Minibinder steps against a Pseudomonadota phosphohydrolase

The binder covers a patch of the target where several loops meet the ends of neighbouring helices. The patch has a greasy, aromatic centre and a rim rich in charge, with lysines on one side and aspartates on the other. The target is a phosphohydrolase from Pseudomonadota, and the sequence used may be one domain of it. The binder is a 64-residue minibinder made of three helices.

Target sequence: MKQSDMLGMLDFLHQAEQLKDTLRSAHTTQGRKESTAEHTWRLCLMAMLFEREMPEIDHAKLMQMCVIHDLGEAISGDIAAVDQDPSIDKSHQERLDLQTLIAPLNQSMQQHILALWDEYEQAETPEAKVAKGLDKLETLIQHNQGLNPDDFDYEFNLHYGKKYTDQHPLLAAIREIVDQDTAAKVKSTGHR

Starting binder sequence: MRKRLSDMTQSEQFREMRAYARARKRGRKRRPEDAEDERIFRRAFRKQYGDADEEDFQLYMAMQ

Computed backbone of the complex, before any changes:
Amino acid sequence: MKQSDMLGMLDFLHQAEQLKDTLRSAHTTQGRKESTAEHTWRLCLMAMLFEREMPEIDHAKLMQMCVIHDLGEAISGDIAAVDQDPSIDKSHQERLDLQTLIAPLNQSMQQHILALWDEYEQAETPEAKVAKGLDKLETLIQHNQGLNPDDFDYEFNLHYGKKYTDQHPLLAAIREIVDQDTAAKVKSTGHR
Amino acid sequence: MRKRLSDMTQSEQFREMRAYARARKRGRKRRPEDAEDERIFRRAFRKQYGDADEEDFQLYMAMQ
Repeated sequence: MKQSDMLGMLDFLHQAEQLKDTLRSAHTTQGRKESTAEHTWRLCLMAMLFEREMPEIDHAKLMQMCVIHDLGEAISGDIAAVDQDPSIDKSHQERLDLQTLIAPLNQSMQQHILALWDEYEQAETPEAKVAKGLDKLETLIQHNQGLNPDDFDYEFNLHYGKKYTDQHPLLAAIREIVDQDTAAKVKSTGHR
Repeated sequence: MRKRLSDMTQSEQFREMRAYARARKRGRKRRPEDAEDERIFRRAFRKQYGDADEEDFQLYMAMQ
């Protein structure tokens, strides 16, 4: 490996640290907002736990896809061109931000990461569909666990992401269990 | 005196978003000045549902 490649990798890793500071609206049970890095970590943990129940899936690709799927959120955070110009697609802006973040890497690695991200966004391959389903499940689990405002509306969570979680039998079965917790929260908050 | 929508918390913006959706379902007509509020609503929605698309947003609004 050339020294220039190693320096590019270190520069990329320095820039990717931003995901630790990129906050999502979901809260932990201790009341702080989770970071994108923490969301991604648990998403990858879920992919590992379910691996043997999905023997048809290329798990090396799934894991890499999960690791990189939100890298494009490191730069924009809450200040994206899409917020100032509604004609700009959020997915297009995220891809541009991803290209900026990976630019220090050699061309082969840049092409690899972009191909994974494009596959994830298209959601046509089994791996991409599973990655999307896991992402939705992680979000729903965190909403049910987190310390949320008293008026948090859980009813939409019974619908959110079903087009992806329904596409694999294991994810659908897990989703049913998660939805029982969601439904209990709808009952306890639905009297507003 | 009511805060400007952009100065509200995430939770407050969601309450305003739901009220707007309900008013629209009851027949309130969309006005040109609503465009800024709708941008703020979409941003608030996507902060809660990060990988959500426009179909997700429209379903949420329809359910209110």

In the starting model, the binder's Phe45, Tyr49, Leu59, Tyr60 and Met63 gather around the target's Phe156. Around them, binder Arg15 pairs with target Asp151, binder Lys47 with target Asp78, and binder Asp53 and Glu55 with target Lys163. Binder Asp51 sits between target Lys132 and Lys136.

Both the structures and the direction of each binding change come from computation, and no measurement has confirmed them. Each step starts from the template, meaning the best design so far, and a mutation is kept only if it improves on that template.

Step 1. The mutation is Tyr49Trp, in the loop between the second and third helices. Tyr49 lies against the target's His143, Phe156, Asn157 and Tyr160 and hydrogen-bonds to Asn157. Predicted binding is unchanged, and the template stays as it is. Trp49 still covers His143, Phe156 and Tyr160 and keeps a hydrogen bond to Asn157. The likely reason is similarity: both side chains are large, aromatic and able to hydrogen-bond.

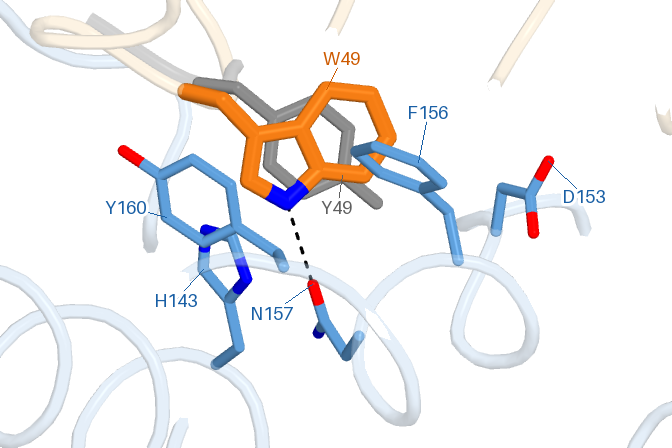
Tyr49Trp, with the old side chain in gray, the new one in orange and target residues including His143, Phe156, Asn157 and Tyr160 in blue. Here and below, any dashes link polar atoms that lie close in one sampled model; the discussion ignores those that don't recur across predictions.

Step 2. Asp56Glu lengthens an acidic side chain on the third helix. Asp56 rests against the target's Tyr160. The calculation finds no real difference, so Asp56 remains. Glu56 keeps the Tyr160 contact and adds a salt bridge to target Lys136, while binder Gln10 now touches target Ser25. The extra reach seems to bring a new charge pair without a net gain, perhaps because pairing charges at a wet surface also costs them water.

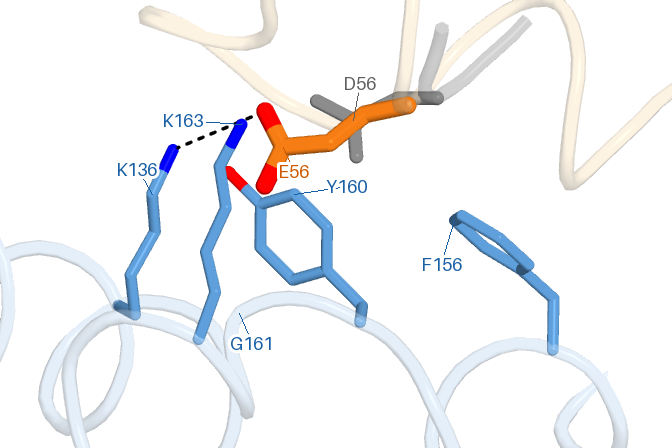
Asp56Glu beside the target's Lys136 and Tyr160.

Step 3. Two mutations come together: Ala52Val in the loop and Glu55Met at the third helix. Ala52 makes only slight contact with the target's Tyr160, whereas Glu55 forms a salt bridge with Lys163. The pair comes out behind in the prediction and is dropped. Val52 now sits against Tyr160, but Met55 has no lasting contact with the target. Elsewhere, the backbone of binder Tyr49 gains a hydrogen bond to Tyr160, and Asp56 loses its contact there. An uncharged methionine cannot pair with a lysine, which may explain the loss, though the two mutations are not separated.

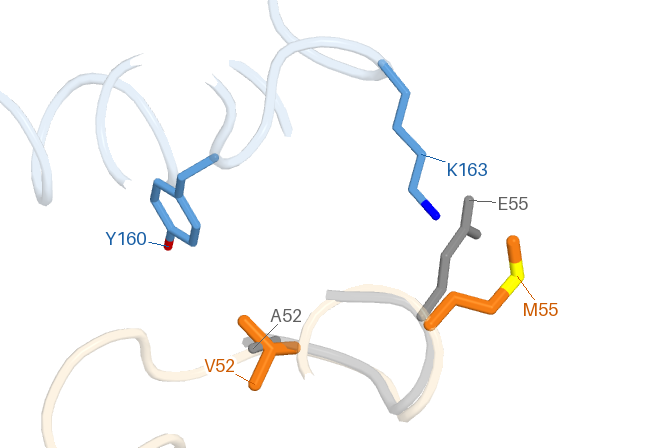
Ala52Val and Glu55Met near the target's Tyr160 and Lys163.

Step 4. Arg39His changes a residue on the second helix that lies against the target's Pro86. Computed binding stays level, and Arg39 is retained. His39 touches Asp83 as well as Pro86, and its side chain hydrogen-bonds to the backbone of Val82. Binder Arg43 also gains a salt bridge to Asp83, while Met63 gives up its contact with Glu155. These gains and losses may simply cancel.

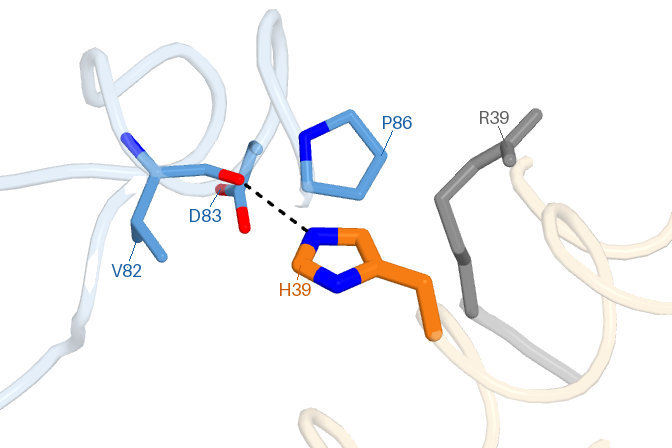
Arg39His beside the target's Val82, Asp83 and Pro86.

Step 5. On the first helix, Arg18Lys exchanges one positive side chain for another. Arg18 only grazes the target's Asp151 and Asp153. The prediction shows no meaningful shift, and the template keeps its arginine. Lys18 forms a salt bridge with Asp153. Since the charge is the same and the site lies at the edge, a small effect is unsurprising.

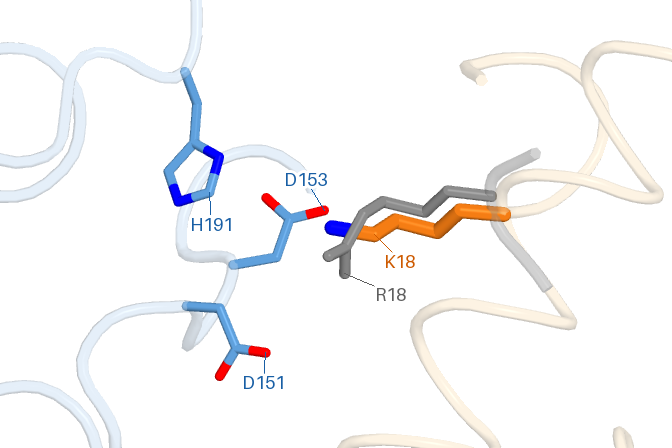
Arg18Lys facing the target's Asp151 and Asp153.

Step 6. Position 49 is changed again, this time by Tyr49Val. As before, Tyr49 covers His143, Phe156, Asn157 and Tyr160 on the target and hydrogen-bonds to Asn157. The mutation is strongly disfavored by the calculation and is not kept. The model no longer places the binder reliably, so no new contacts can be read. Valine is much smaller, has no ring and cannot make the side-chain hydrogen bond, and any of these losses could contribute.

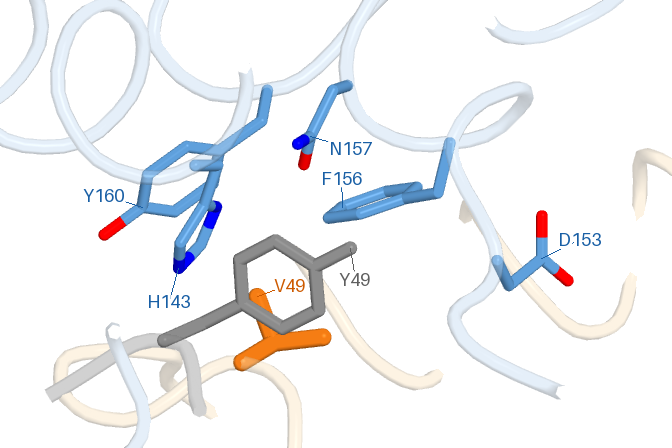
Tyr49Val, with the target's His143, Phe156, Asn157 and Tyr160.

Step 7. Gln48Glu sits near the end of the second helix. The backbone of Gln48 hydrogen-bonds to the target's Ser25 and His143, and the residue also touches Phe152. The mutation is favored by the calculation, and Glu48 enters the template. Glu48 lies against Ser25, His143 and Phe152 and hydrogen-bonds to His143. Binder Gln10 gains a hydrogen bond to Ser25, and Gln64 gains one to Asp153. A negative side chain plausibly suits a histidine, which is polar and can carry positive charge.

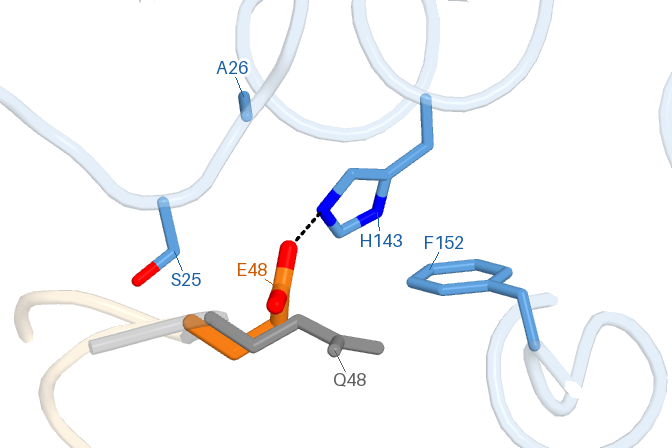
Gln48Glu beside the target's Ser25, His143 and Phe152.

Step 8. Tyr49Phe and Asp51Leu are made together in the loop. Tyr49 has the contacts described above, including the hydrogen bond to Asn157. Asp51 forms salt bridges with the target's Lys132 and Lys136, hydrogen-bonds to Tyr120, and lies near the like-charged Glu121; its backbone also hydrogen-bonds to Lys136. Predicted binding is greatly reduced, and both mutations are rejected. The binder's placement becomes unreliable, leaving no contacts to interpret. Phenylalanine lacks tyrosine's hydroxyl and leucine lacks aspartate's charge, but the step cannot say which matters more.

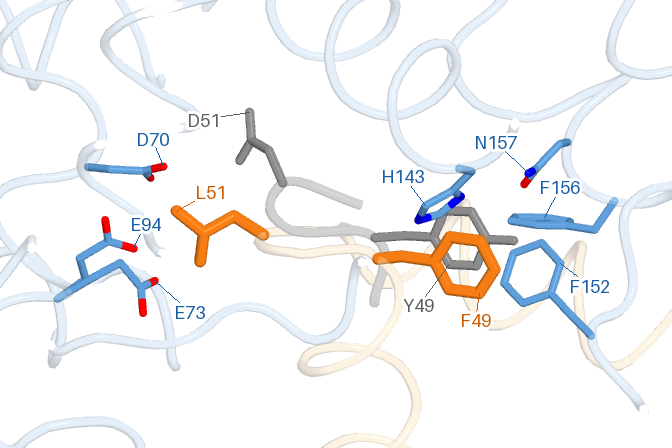
Tyr49Phe and Asp51Leu, with target residues including Glu94, His143, Phe156 and Asn157.

Step 9. Glu48Leu and Tyr49Thr alter neighbouring residues. Glu48 touches the target's Ser25, His143 and Phe152 and hydrogen-bonds to His143; Tyr49 covers the aromatic centre and bonds to Asn157. The pair is predicted to destabilize the complex severely, so the template does not change. Again there is no dependable placement to examine. Threonine keeps a hydroxyl but loses the ring, and leucine cannot hydrogen-bond through its side chain; the two effects remain mixed.

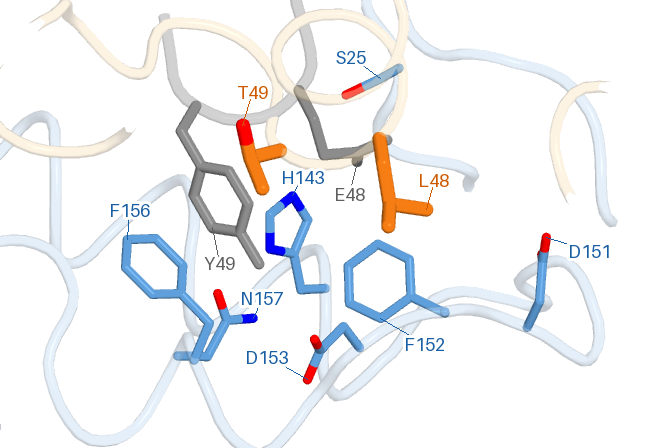
Glu48Leu and Tyr49Thr around the target's Ser25, His143, Phe152 and Phe156.

Step 10. Arg43Asn, on the second helix, is combined with Glu55Lys, on the third. Arg43 has a salt bridge to the target's Asp83, and Glu55 has one to Lys163. Computed binding goes down, and neither mutation is carried forward. Asn43 touches Gln84 instead, while Lys55 finds no stable partner on the target. Placing a lysine where an acid had faced Lys163 should cause repulsion, a likely contributor, although Arg43Asn could also play a part.

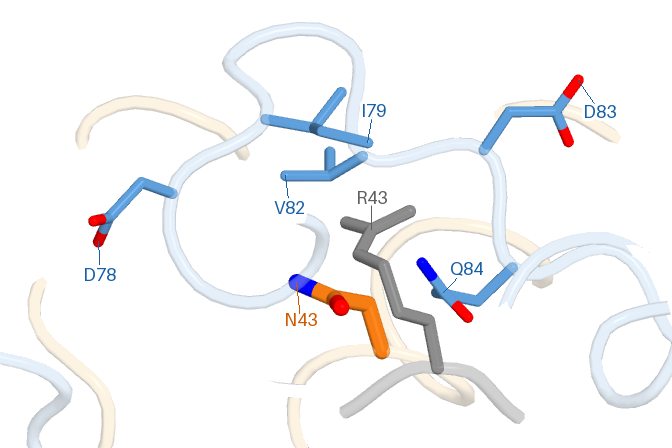
Arg43Asn near the target's Asp83 and Gln84.

Step 11. Asp51Tyr tests the loop position alone. Asp51 bridges the target's Lys132 and Lys136 and hydrogen-bonds to Tyr120, with Glu121 close by. The mutation falls far behind in the prediction, and Asp51 stays. Tyr51 touches Glu94 instead. Binder Glu48 gains a hydrogen bond to Ser25, but Tyr49 loses its contact with Asn157. Tyrosine is both much bulkier than aspartate and uncharged, and this step alone cannot tell which difference does the harm.

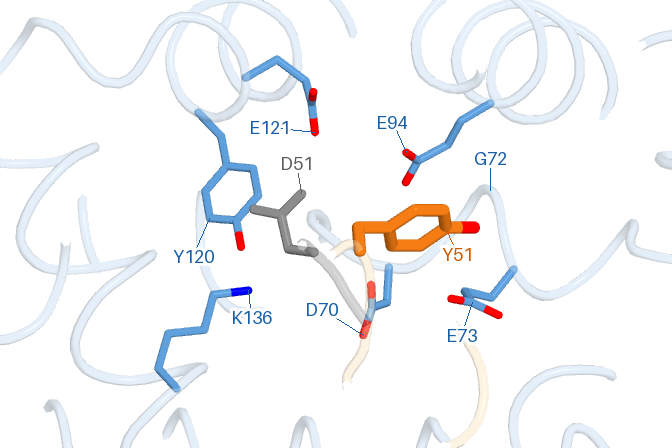
Asp51Tyr, with the target's Glu94, Tyr120, Glu121 and Lys136.

Step 12. Ala52Glu in the loop is paired with Tyr60Trp on the third helix. Ala52 has only slight contact with the target's Lys136 and Tyr160, while Tyr60 lies against Asp153 and Phe156. The combination is strongly disfavored by the calculation and goes no further. Glu52 gains a salt bridge to Lys90, and Trp60 keeps Phe156 but not Asp153. Binder Asp51 also loses its hydrogen bond to Tyr120. The larger ring may fit poorly, but the contacts do not settle which mutation is responsible.

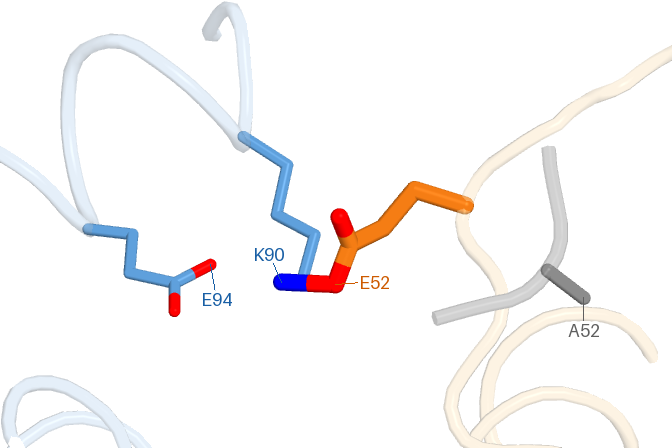
Ala52Glu near the target's Lys90 and Glu94, with the old binder laid onto the new pose.

Step 13. Asp51Ser returns to the loop with a small, neutral side chain. Asp51 has its two lysine salt bridges, to the target's Lys132 and Lys136, and its hydrogen bond to Tyr120. Predicted binding is essentially the same, so the template keeps aspartate. Ser51 hydrogen-bonds to Asp135 and Lys136, and its backbone retains the bond to Lys136; binder Arg39 loses contact with Asp83. The charge at position 51 therefore seems dispensable, which makes bulk the likelier problem in step 11.

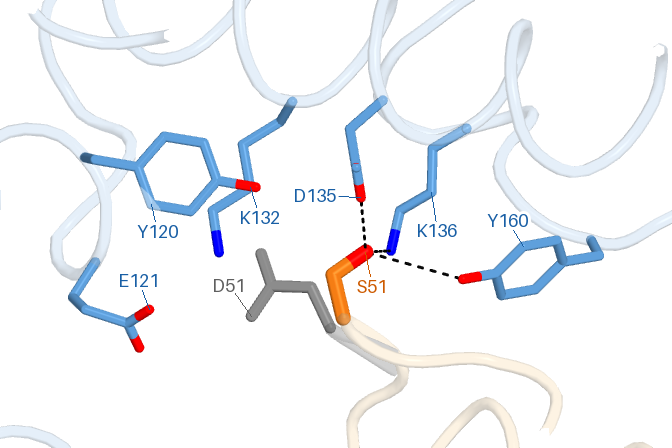
Asp51Ser, with target residues including Tyr120, Lys132, Asp135 and Lys136.

Step 14. Arg18Lys reappears, now together with Met63Tyr near the end of the third helix. Arg18 forms a salt bridge with the target's Asp151, and Met63 lies against Glu155, Phe156 and His159. Computed binding drops sharply, and the pair is discarded. The side chain of Lys18 hydrogen-bonds to the backbone of Asp151, while Tyr63 touches only His159. Because Arg18Lys alone is neutral in step 5, on a slightly different template, suspicion falls on the stiffer, bulkier tyrosine.

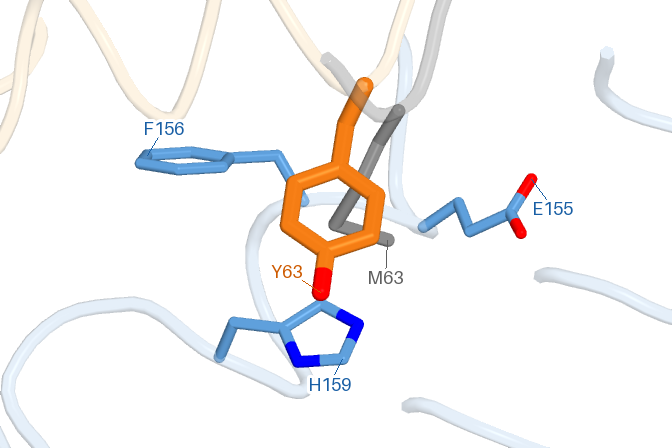
Met63Tyr beside the target's Glu155, Phe156 and His159.

Step 15. Arg43Ala trims the second-helix arginine that pairs with the target's Asp83. The calculation registers no clear change, and Arg43 stays in place. Ala43 has no settled contact with the target. This edge salt bridge thus appears to contribute little, perhaps because water already serves both charges well.

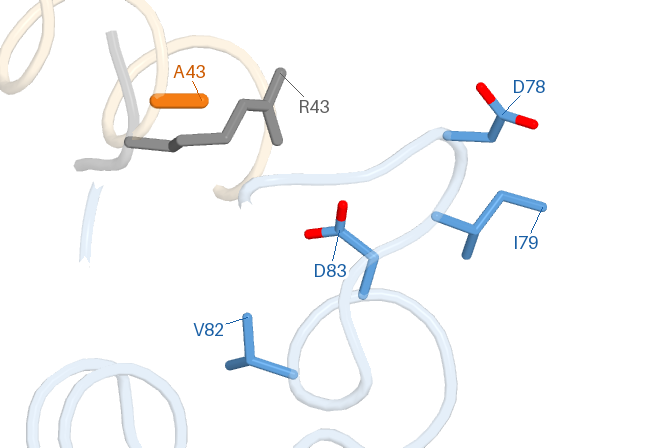
Arg43Ala, with the target's Asp78, Val82 and Asp83.

Step 16. Asp51Gly and Asp53Glu are introduced together in the loop. Asp51 has the lysine and Tyr120 contacts already described, and Asp53 forms a salt bridge with the target's Lys163. The pair comes out ahead in the prediction, and both mutations join the template. The backbone of Gly51 keeps its hydrogen bond to Lys136. Glu53 keeps the Lys163 salt bridge and also touches and hydrogen-bonds to Tyr164, while the backbone of Gly50 gains a bond to Tyr160. Arg39 loses contact with Asp83. Glutamate's extra length may explain the added contact, but the separate shares are unknown.

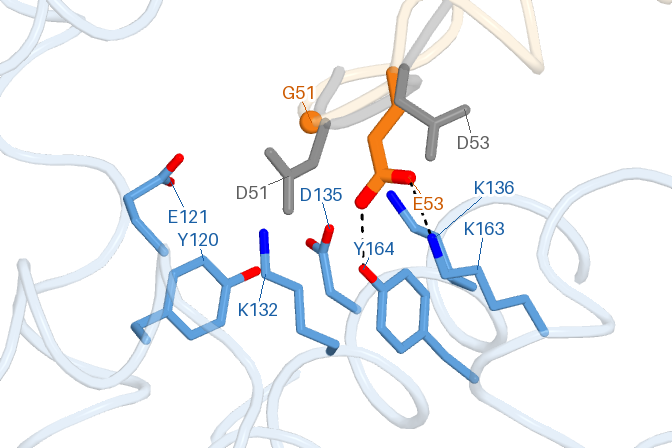
Asp51Gly and Asp53Glu near the target's Lys136, Lys163 and Tyr164.

Step 17. Ser11Val on the first helix accompanies Glu33Gln on the second. Ser11 only brushes the target's Pro149, and Glu33 has no steady contact. Predicted binding is improved, and both mutations are kept. Val11 settles against Pro149, and Arg39 regains contact with Asp83; Gln33 still touches nothing on the target. A nonpolar valine plausibly suits proline better than serine does, but the contacts do not reveal what Glu33Gln contributes.

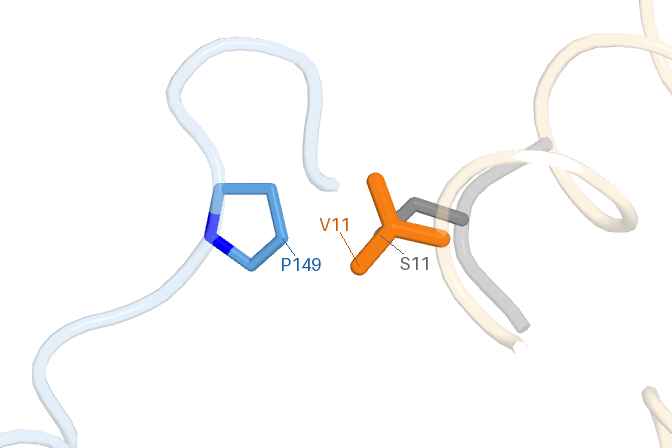
Ser11Val beside the target's Pro149.

The best design overall is the one that leaves step 17. It carries Ser11Val, Glu33Gln, Gln48Glu, Asp51Gly and Asp53Glu, and its predicted binding is far better than that of the starting design. Whether it binds in reality is unknown.

Final binder sequence: MRKRLSDMTQVEQFREMRAYARARKRGRKRRPQDAEDERIFRRAFRKEYGGAEEEDFQLYMAMQ

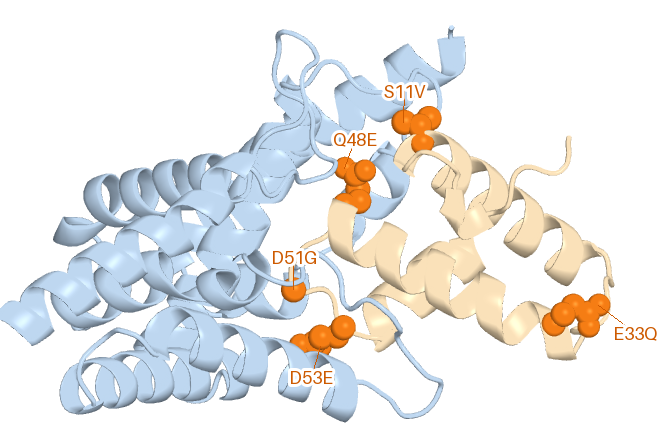
The whole final complex, with the target in pale blue, the binder in pale orange and the side chains that differ from the start as orange spheres.

What this target wants from a binder, as far as the predictions go, is an aromatic and greasy core with well-placed polar contacts around it. Position 49 needs a large aromatic side chain that can also hydrogen-bond: tyrosine and tryptophan score alike, valine fails alone, and phenylalanine and threonine fail only in company with other mutations. Phe45, Leu59, Tyr60 and Met63 complete the cover over the target's Phe156. The first two are never varied, and the pairs containing Tyr60Trp or Met63Tyr do badly, so keeping the originals is the cautious choice.

At position 48, the predictions favor glutamate, which hydrogen-bonds to the target's His143. Position 51 calls for something small: aspartate and serine are equivalent, glycine appears in a favored pair, and tyrosine is strongly disfavored. An acid at position 53 meets Lys163, with glutamate also reaching Tyr164. An acid at position 55 looks sensible for the same lysine, since both pairs that remove it fare worse, though neither isolates it. Near Pro149, a small nonpolar residue at position 11 is promising, with its share still unseparated from Glu33Gln.

The rim is more forgiving. Arg39His, Arg18Lys, Asp56Glu and Arg43Ala each leave predicted binding unchanged when made alone, even where contacts are gained or lost. The predictions therefore favor protecting the aromatic centre first, avoiding bulk at position 51 and positive charge facing Lys163, and not counting on an added edge salt bridge to improve binding by itself.